Target, a DUF465 domain-containing protein from unclassified Nitrospirota: MIHADLIDLHLRSWRNSMVNEKGLYDRLKSENEDFKKWARLHHEIESRLSDLKRLKFMSSEEDLERKKLQKQKLIAKDHMQYIIDRYKKK

Starting nanobody, numbered sequentially along the chain: QVKLQESGGGLVQPGGSLRLSCASSVPISSILSMGWYRQAPGKQRELVAGISSNGRPSYADSVKGRFTISRDDAKNTVFLQMNSLTTEDTAVYYCNALDIRGDSLYDYWGQGTQVTVSS

In silico complex, binder last:
Amino acid sequence: MIHADLIDLHLRSWRNSMVNEKGLYDRLKSENEDFKKWARLHHEIESRLSDLKRLKFMSSEEDLERKKLQKQKLIAKDHMQYIIDRYKKK
Amino acid sequence: QVKLQESGGGLVQPGGSLRLSCASSVPISSILSMGWYRQAPGKQRELVAGISSNGRPSYADSVKGRFTISRDDAKNTVFLQMNSLTTEDTAVYYCNALDIRGDSLYDYWGQGTQVTVSS
Repeated sequence: MIHADLIDLHLRSWRNSMVNEKGLYDRLKSENEDFKKWARLHHEIESRLSDLKRLKFMSSEEDLERKKLQKQKLIAKDHMQYIIDRYKKK
Repeated sequence: QVKLQESGGGLVQPGGSLRLSCASSVPISSILSMGWYRQAPGKQRELVAGISSNGRPSYADSVKGRFTISRDDAKNTVFLQMNSLTTEDTAVYYCNALDIRGDSLYDYWGQGTQVTVSS
């Protein structure tokens, strides 16, 4: 009976090790300065895009802002992913 | 080039209040994110409060309910109202701006202003 519990613990430990991307994300947010800055910007851009999505009708200026923010969100995500990929290398 | 200048620091007794100001050389409406960091002796710099271009504030748990960040776009100034201060709030406070230009991140920092909470 104890054998089954040890197997479950090993599988959980193995899964945590294999999907260490969430742990890497949290580590990068605490110790990589560029990643922290991009993550803060990405979060604030998401918040502002959420506000714009609540509008029933957008002005031309608001639609231009939305498009600019969507591009900036992609830029932030790509930089964060690049840093993640570099940390995974060896 | 964005220049940020903090003011309003000083010595205050526990329970007291201070209001920090951060003046910007460019319109703050053109800056994606503004905020306040602090660094106590021997500690890492930490984000205290942030404010988006839409005026939405955010706070570290340690200051929530005691500190208020605000912005006045006409004055190109961001403020940090600090109430109910304790000795744990003693630090150099830095104004910070983050922006994206092209594909690049730009960050700007003021020189800092000392806040000392002591009897």

All structures and binding outcomes here are computed, and none has been measured.

## Mutant 1: N96→W + D103→G

With N96→W + D103→G in CDR3, predicted affinity decreases sharply. In the starting design, binder N96 hydrogen-bonds to target R40, and the backbone of binder D103 to target H79. The mutant cannot be placed reliably on the target. Tryptophan may crowd the arginine and glycine may loosen the loop, but their effects cannot be separated.

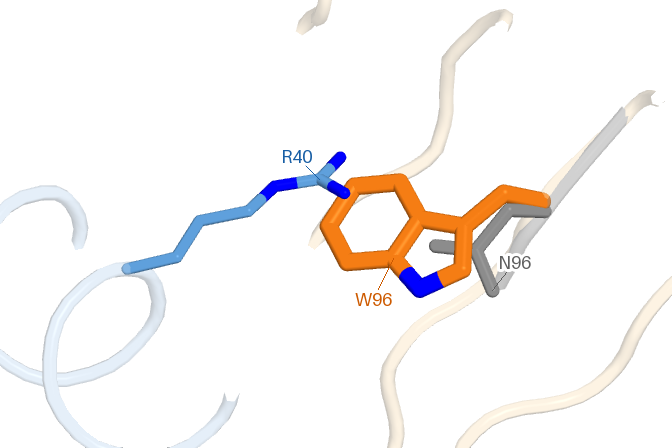
N96→W near target R40, overlaid on the earlier pose, with the old side chain gray, the new one orange and target residues blue. Only one of the repeated predictions is pictured each time, with dashes for its possible hydrogen bonds; a bond that most other predictions lack is treated as absent in the text.

## Mutant 2: G102→L + D107→Y

The CDR3 pair G102→L + D107→Y gives a much poorer predicted binder. Binder G102 only grazes target I75, while binder D107 forms a salt bridge with target K37. Tyrosine removes that charge pairing and leucine adds bulk to the loop. Either could explain why no dependable complex emerges.

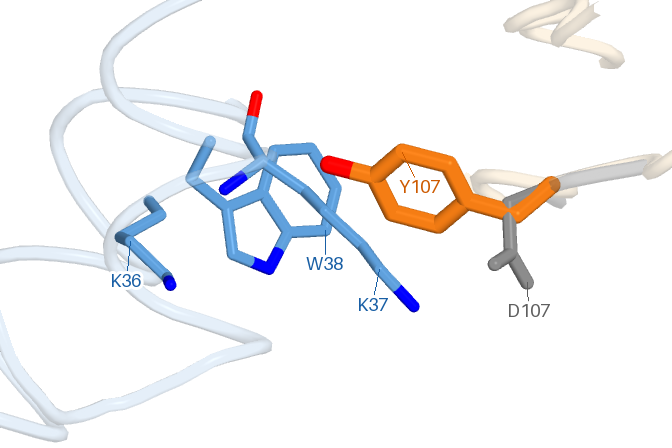
D107→Y overlaid on the earlier pose, with target K36, K37 and W38.

## Mutant 3: L105→I

L105→I in CDR3 ranks lower. Both side chains rest against target K37, W38 and L41, so the differences lie elsewhere. Binder S33 still touches target E44 but loses its hydrogen bond to it, and binder I100 leaves target I75. Isoleucine branches closer to the backbone, which may nudge neighboring parts of the interface.

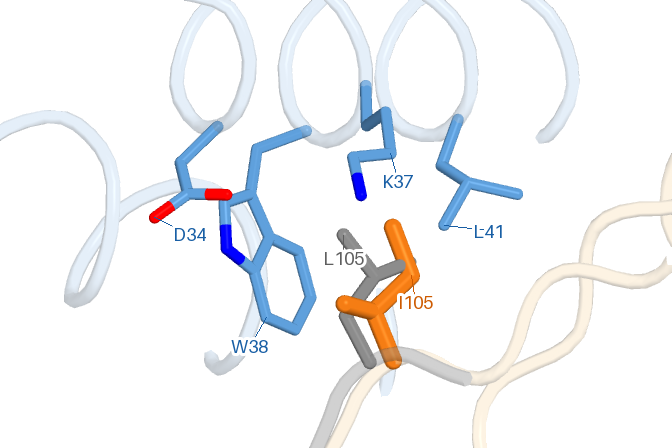
L105→I beside target D34, K37, W38 and L41.

## Mutant 4: S53→I + I100→L

Combining S53→I in CDR2 with I100→L in CDR3 is predicted to be strongly deleterious. Binder S53 has only a glancing contact with target R48, whereas binder I100 nestles among target W38, L41, Q72 and I75. The mutant has no well-defined binding position. Leucine may fit that largely hydrophobic patch poorly, or the added bulk at 53 may be responsible.

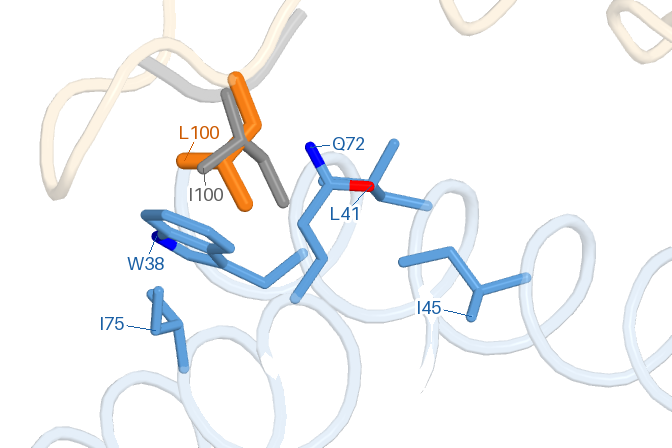
I100→L with target W38, L41, I45, Q72 and I75.

## Mutant 5: G102→W

The CDR3 mutant G102→W is predicted to bind more weakly. Despite its size, tryptophan only brushes target I75, as glycine did. Binder I100 even gains a backbone hydrogen bond to target Q72, so the contacts do not explain the decline. The loop may simply prefer glycine's flexibility.

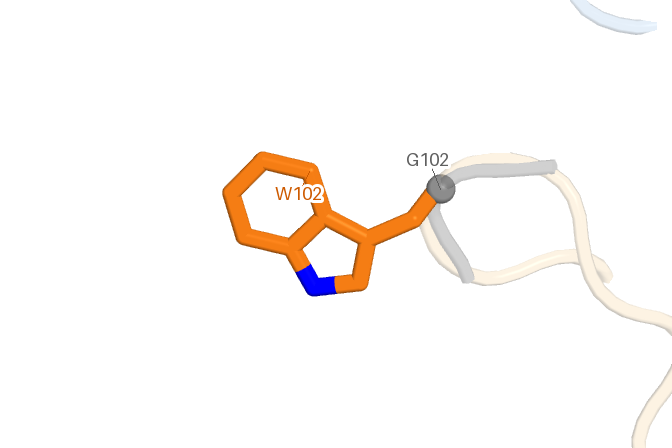
G102→W, with no target residue close enough to be drawn.

## Mutant 6: D103→P

D103→P in CDR3 ranks far lower. The backbone of binder D103 hydrogen-bonds to target H79, and with proline the complex becomes uncertain. Proline restricts the backbone and has no amide hydrogen, so it plausibly disturbs the loop shape behind this bond.

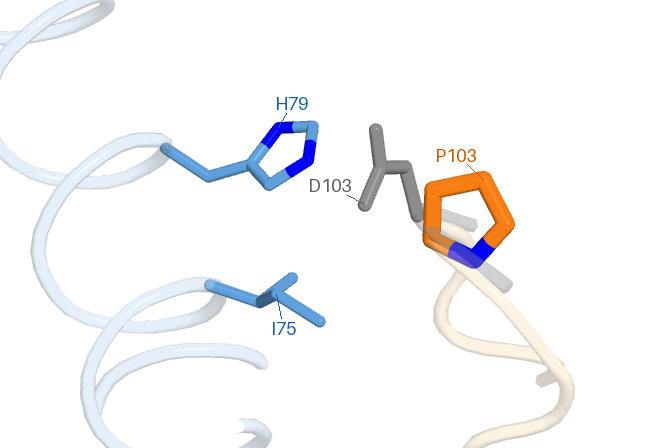
D103→P overlaid on the earlier pose, near target I75 and H79.

## Mutant 7: S52→R

Predicted affinity falls steeply with S52→R in CDR2. Binder S52 makes no consistent contact with the target, yet replacing it leaves the nanobody without a settled placement. A long, positive side chain may lack room here or be repelled by nearby target R48. A position without contacts is not necessarily free to vary.

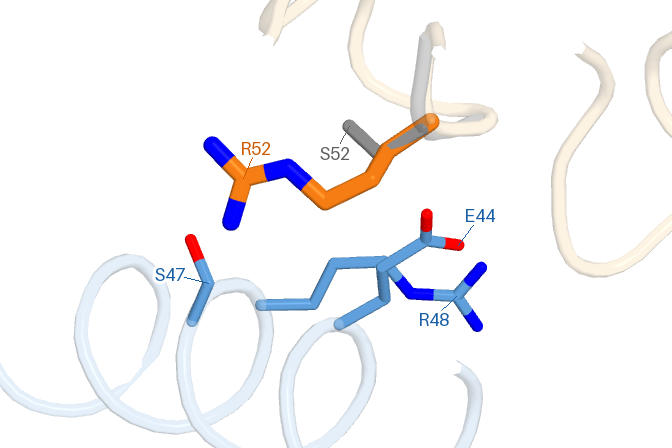
S52→R overlaid on the earlier pose, facing target E44, S47 and R48.

## Mutant 8: R56→K

R56→K in CDR2 is predicted to be about neutral. Binder R56 hydrogen-bonds to target S47 and forms a salt bridge with target D51, while lying close to the like charge of target R54. Lysine gives up the hydrogen bond but keeps both charge interactions, suggesting that the bond to S47 is dispensable. The starting sequence remains the working design.

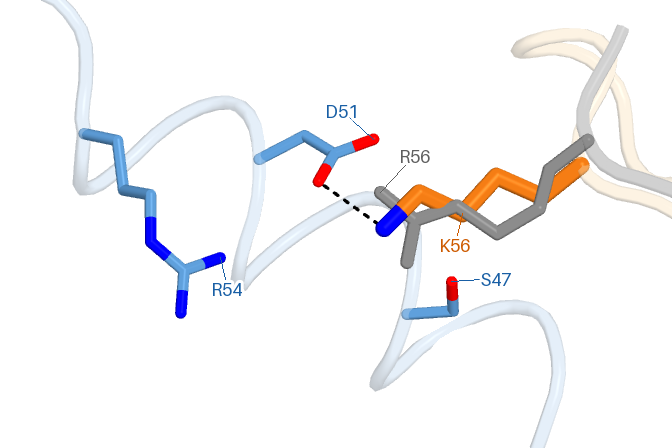
R56→K with target S47, D51 and R54.

## Mutant 9: N96→S

N96→S in CDR3 makes a far poorer predicted binder. Binder N96 hydrogen-bonds to target R40, and the serine mutant finds no reliable binding arrangement. Serine is polar too, but shorter, and may not reach. Together with mutant 1, this suggests that the site needs asparagine's particular size and geometry.

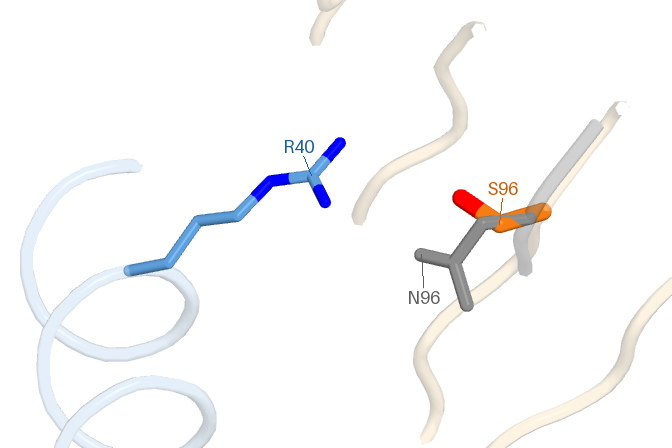
N96→S beside target R40.

## Mutant 10: L105→K

With L105→K in CDR3, predicted affinity increases. Lysine keeps leucine's contacts with target K37, W38 and L41 and also reaches target D34, forming a salt bridge. Its hydrocarbon stem can apparently stand in for leucine while its tip finds a polar partner.

Elsewhere, binder S33 settles against target E44, the backbone of binder S52 hydrogen-bonds to E44, and binder N54 bonds to the backbone of target S47. Binder M34 loses its backbone bond to target R40, and binder I100 its contact with target I75. This mutant becomes the working design.

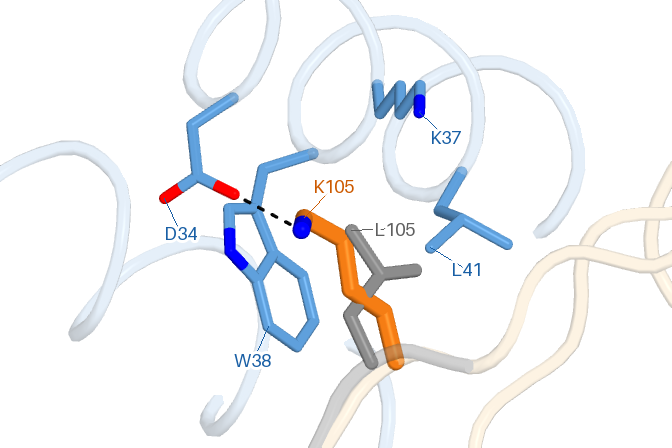
L105→K with target D34, K37, W38 and L41.

## Mutant 11: R56→K + K105→E

The double mutant R56→K + K105→E is predicted to bind much more weakly. In the working design, binder R56 engages target S47 and D51, and binder K105 pairs with target D34. No trustworthy complex is obtained for the mutant. Glutamate would put a negative charge beside D34, making it the likelier cause, since R56→K was about neutral earlier. However, K105→E is not tested alone.

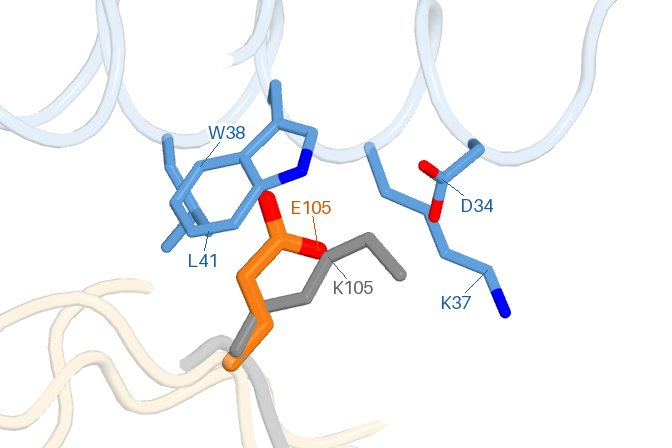
K105→E overlaid on the earlier pose, with target D34, K37, W38 and L41.

## Mutant 12: L32→T

L32→T in CDR1 is predicted to be highly deleterious. Binder L32 lies against target L41 and I45, hydrophobic neighbors on one face of a helix. Threonine is shorter and more polar, and probably cannot cover them, which would explain why the mutant's placement is unresolved.

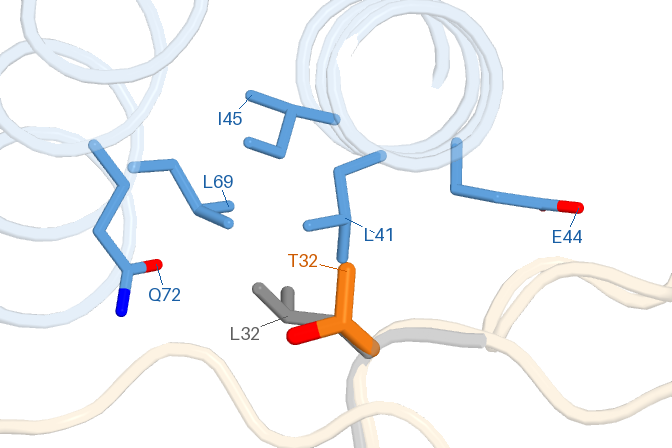
L32→T with target L41, E44, I45, L69 and Q72.

## Mutant 13: S33→K + S53→P

S33→K in CDR1 together with S53→P in CDR2 ranks lower. Lysine trades serine's hydrogen bond to target R40 for a salt bridge with target E44, and proline presses against target R48, which binder S53 hardly reached.

The nanobody also shifts. Binder L32 moves off target L41 toward E44 and R48, and binder L98 gains contact with E44. Binder framework L47 parts from target R40, and binder S52 loses its backbone bond to E44. The new contacts seem not to repay these losses, though neither mutation can be singled out.

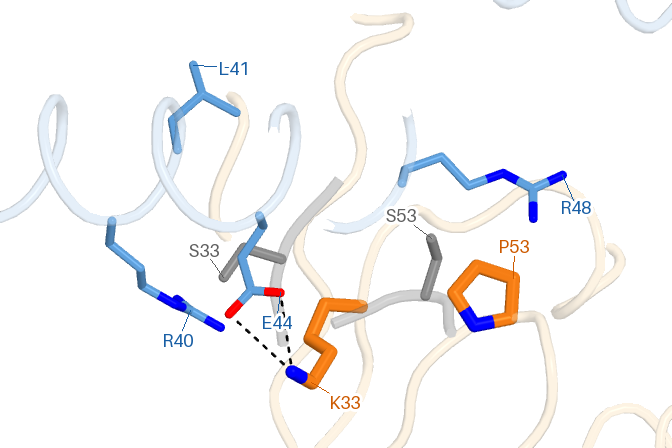
S33→K + S53→P with target R40, L41, E44 and R48.

## Mutant 14: G50→H + K105→Y

G50→H in CDR2 with K105→Y in CDR3 yields a better predicted binder. Binder G50 scarcely meets target E44, whereas histidine lies against target R40 and E44 and hydrogen-bonds to the latter, apparently filling empty space.

At binder position 105, tyrosine replaces the salt bridge to target D34 with a hydrogen bond. It keeps contact with target D34, K37 and W38, though not L41. Like lysine, it offers a nonpolar body and a hydrogen-bond donor at its tip. Either mutation or both may supply the gain, and both enter the working design.

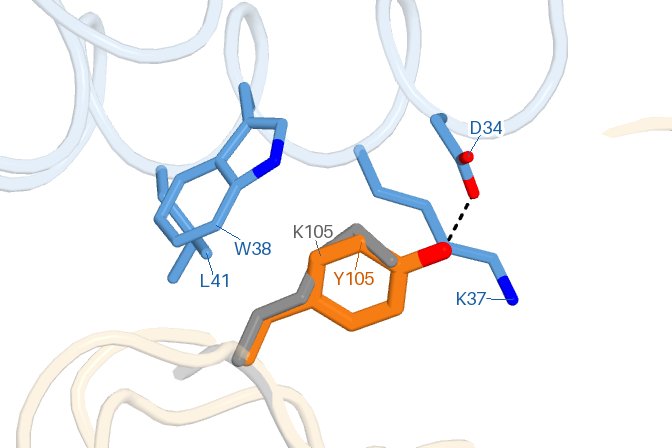
K105→Y with target D34, K37, W38 and L41.

## Mutant 15: S33→A + S104→G

Predicted affinity drops markedly with S33→A in CDR1 and S104→G in CDR3. Binder S33 hydrogen-bonds to target R40 and E44, while binder S104 only skims target W38. The mutant has no clear binding mode. Losing the hydroxyl at 33 is a plausible cause, but glycine at 104 could also unsettle the loop.

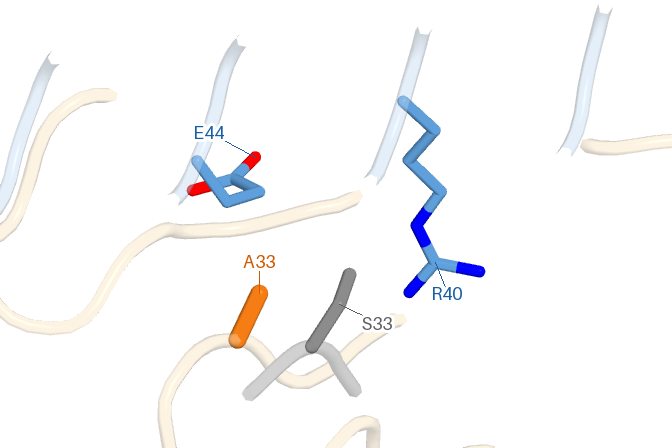
S33→A beside target R40 and E44.

## Mutant 16: L98→N

L98→N in CDR3 ranks much lower. Binder L98 sits against target L41 and against K37 and R40, whose charged tips are carried on nonpolar stems. Asparagine has a similar size but a polar amide, which probably suits this surface badly, and the complex can no longer be modelled with confidence.

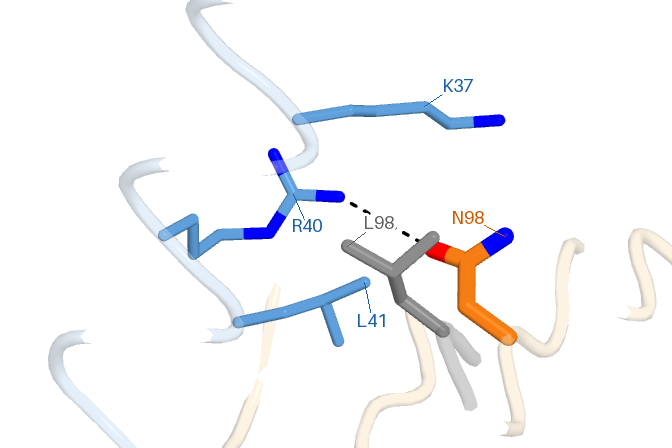
L98→N with target K37, R40 and L41.

## What the target wants

The best design is mutant 14, which carries G50→H + L105→Y relative to the start and is a far better predicted binder, with a confidently modelled interface.

Final sequence: QVKLQESGGGLVQPGGSLRLSCASSVPISSILSMGWYRQAPGKQRELVAHISSNGRPSYADSVKGRFTISRDDAKNTVFLQMNSLTTEDTAVYYCNALDIRGDSYYDYWGQGTQVTVSS

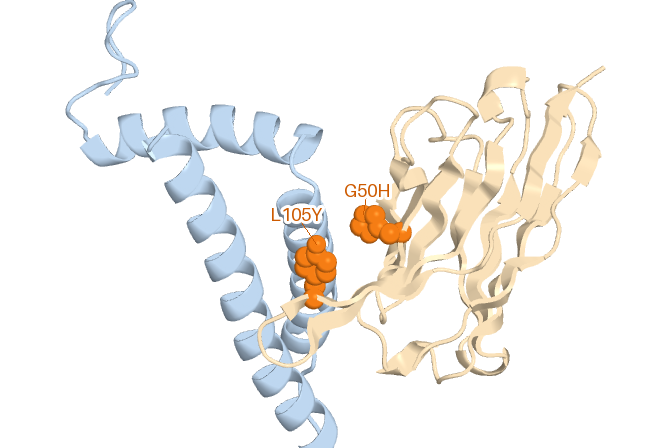
The final complex, with the target pale blue, the binder pale orange and side chains that differ from the start as orange spheres.

The predictions favor hydrophobic cover over target W38, L41 and I45, supplied by binder L32, L98 and I100. Polar replacements at 32 and 98 fare very poorly.

Next to this patch, they favor well-fitted hydrogen-bonding groups. Target R40 is met by binder S33, N96 and framework Y37, and target E44 by binder S33, H50 and the backbone of S52. Binder N54 bonds to target S47 and D51, and binder D103 to target H79.

Toward the edges, the favored designs match the target's charges, with arginine or lysine at binder 56 for target D51 and aspartate at binder 107 for target K37. Binder 105 does best with a long side chain, tyrosine or lysine, that lies along target K37 and W38 and offers a donor to D34.

The predictions disfavor isoleucine at binder 105, serine at 96, arginine at 52, tryptophan at 102 and proline at 103. On evidence from paired mutations only, they also argue against a negative charge at 105 and against removing the hydroxyl at 33.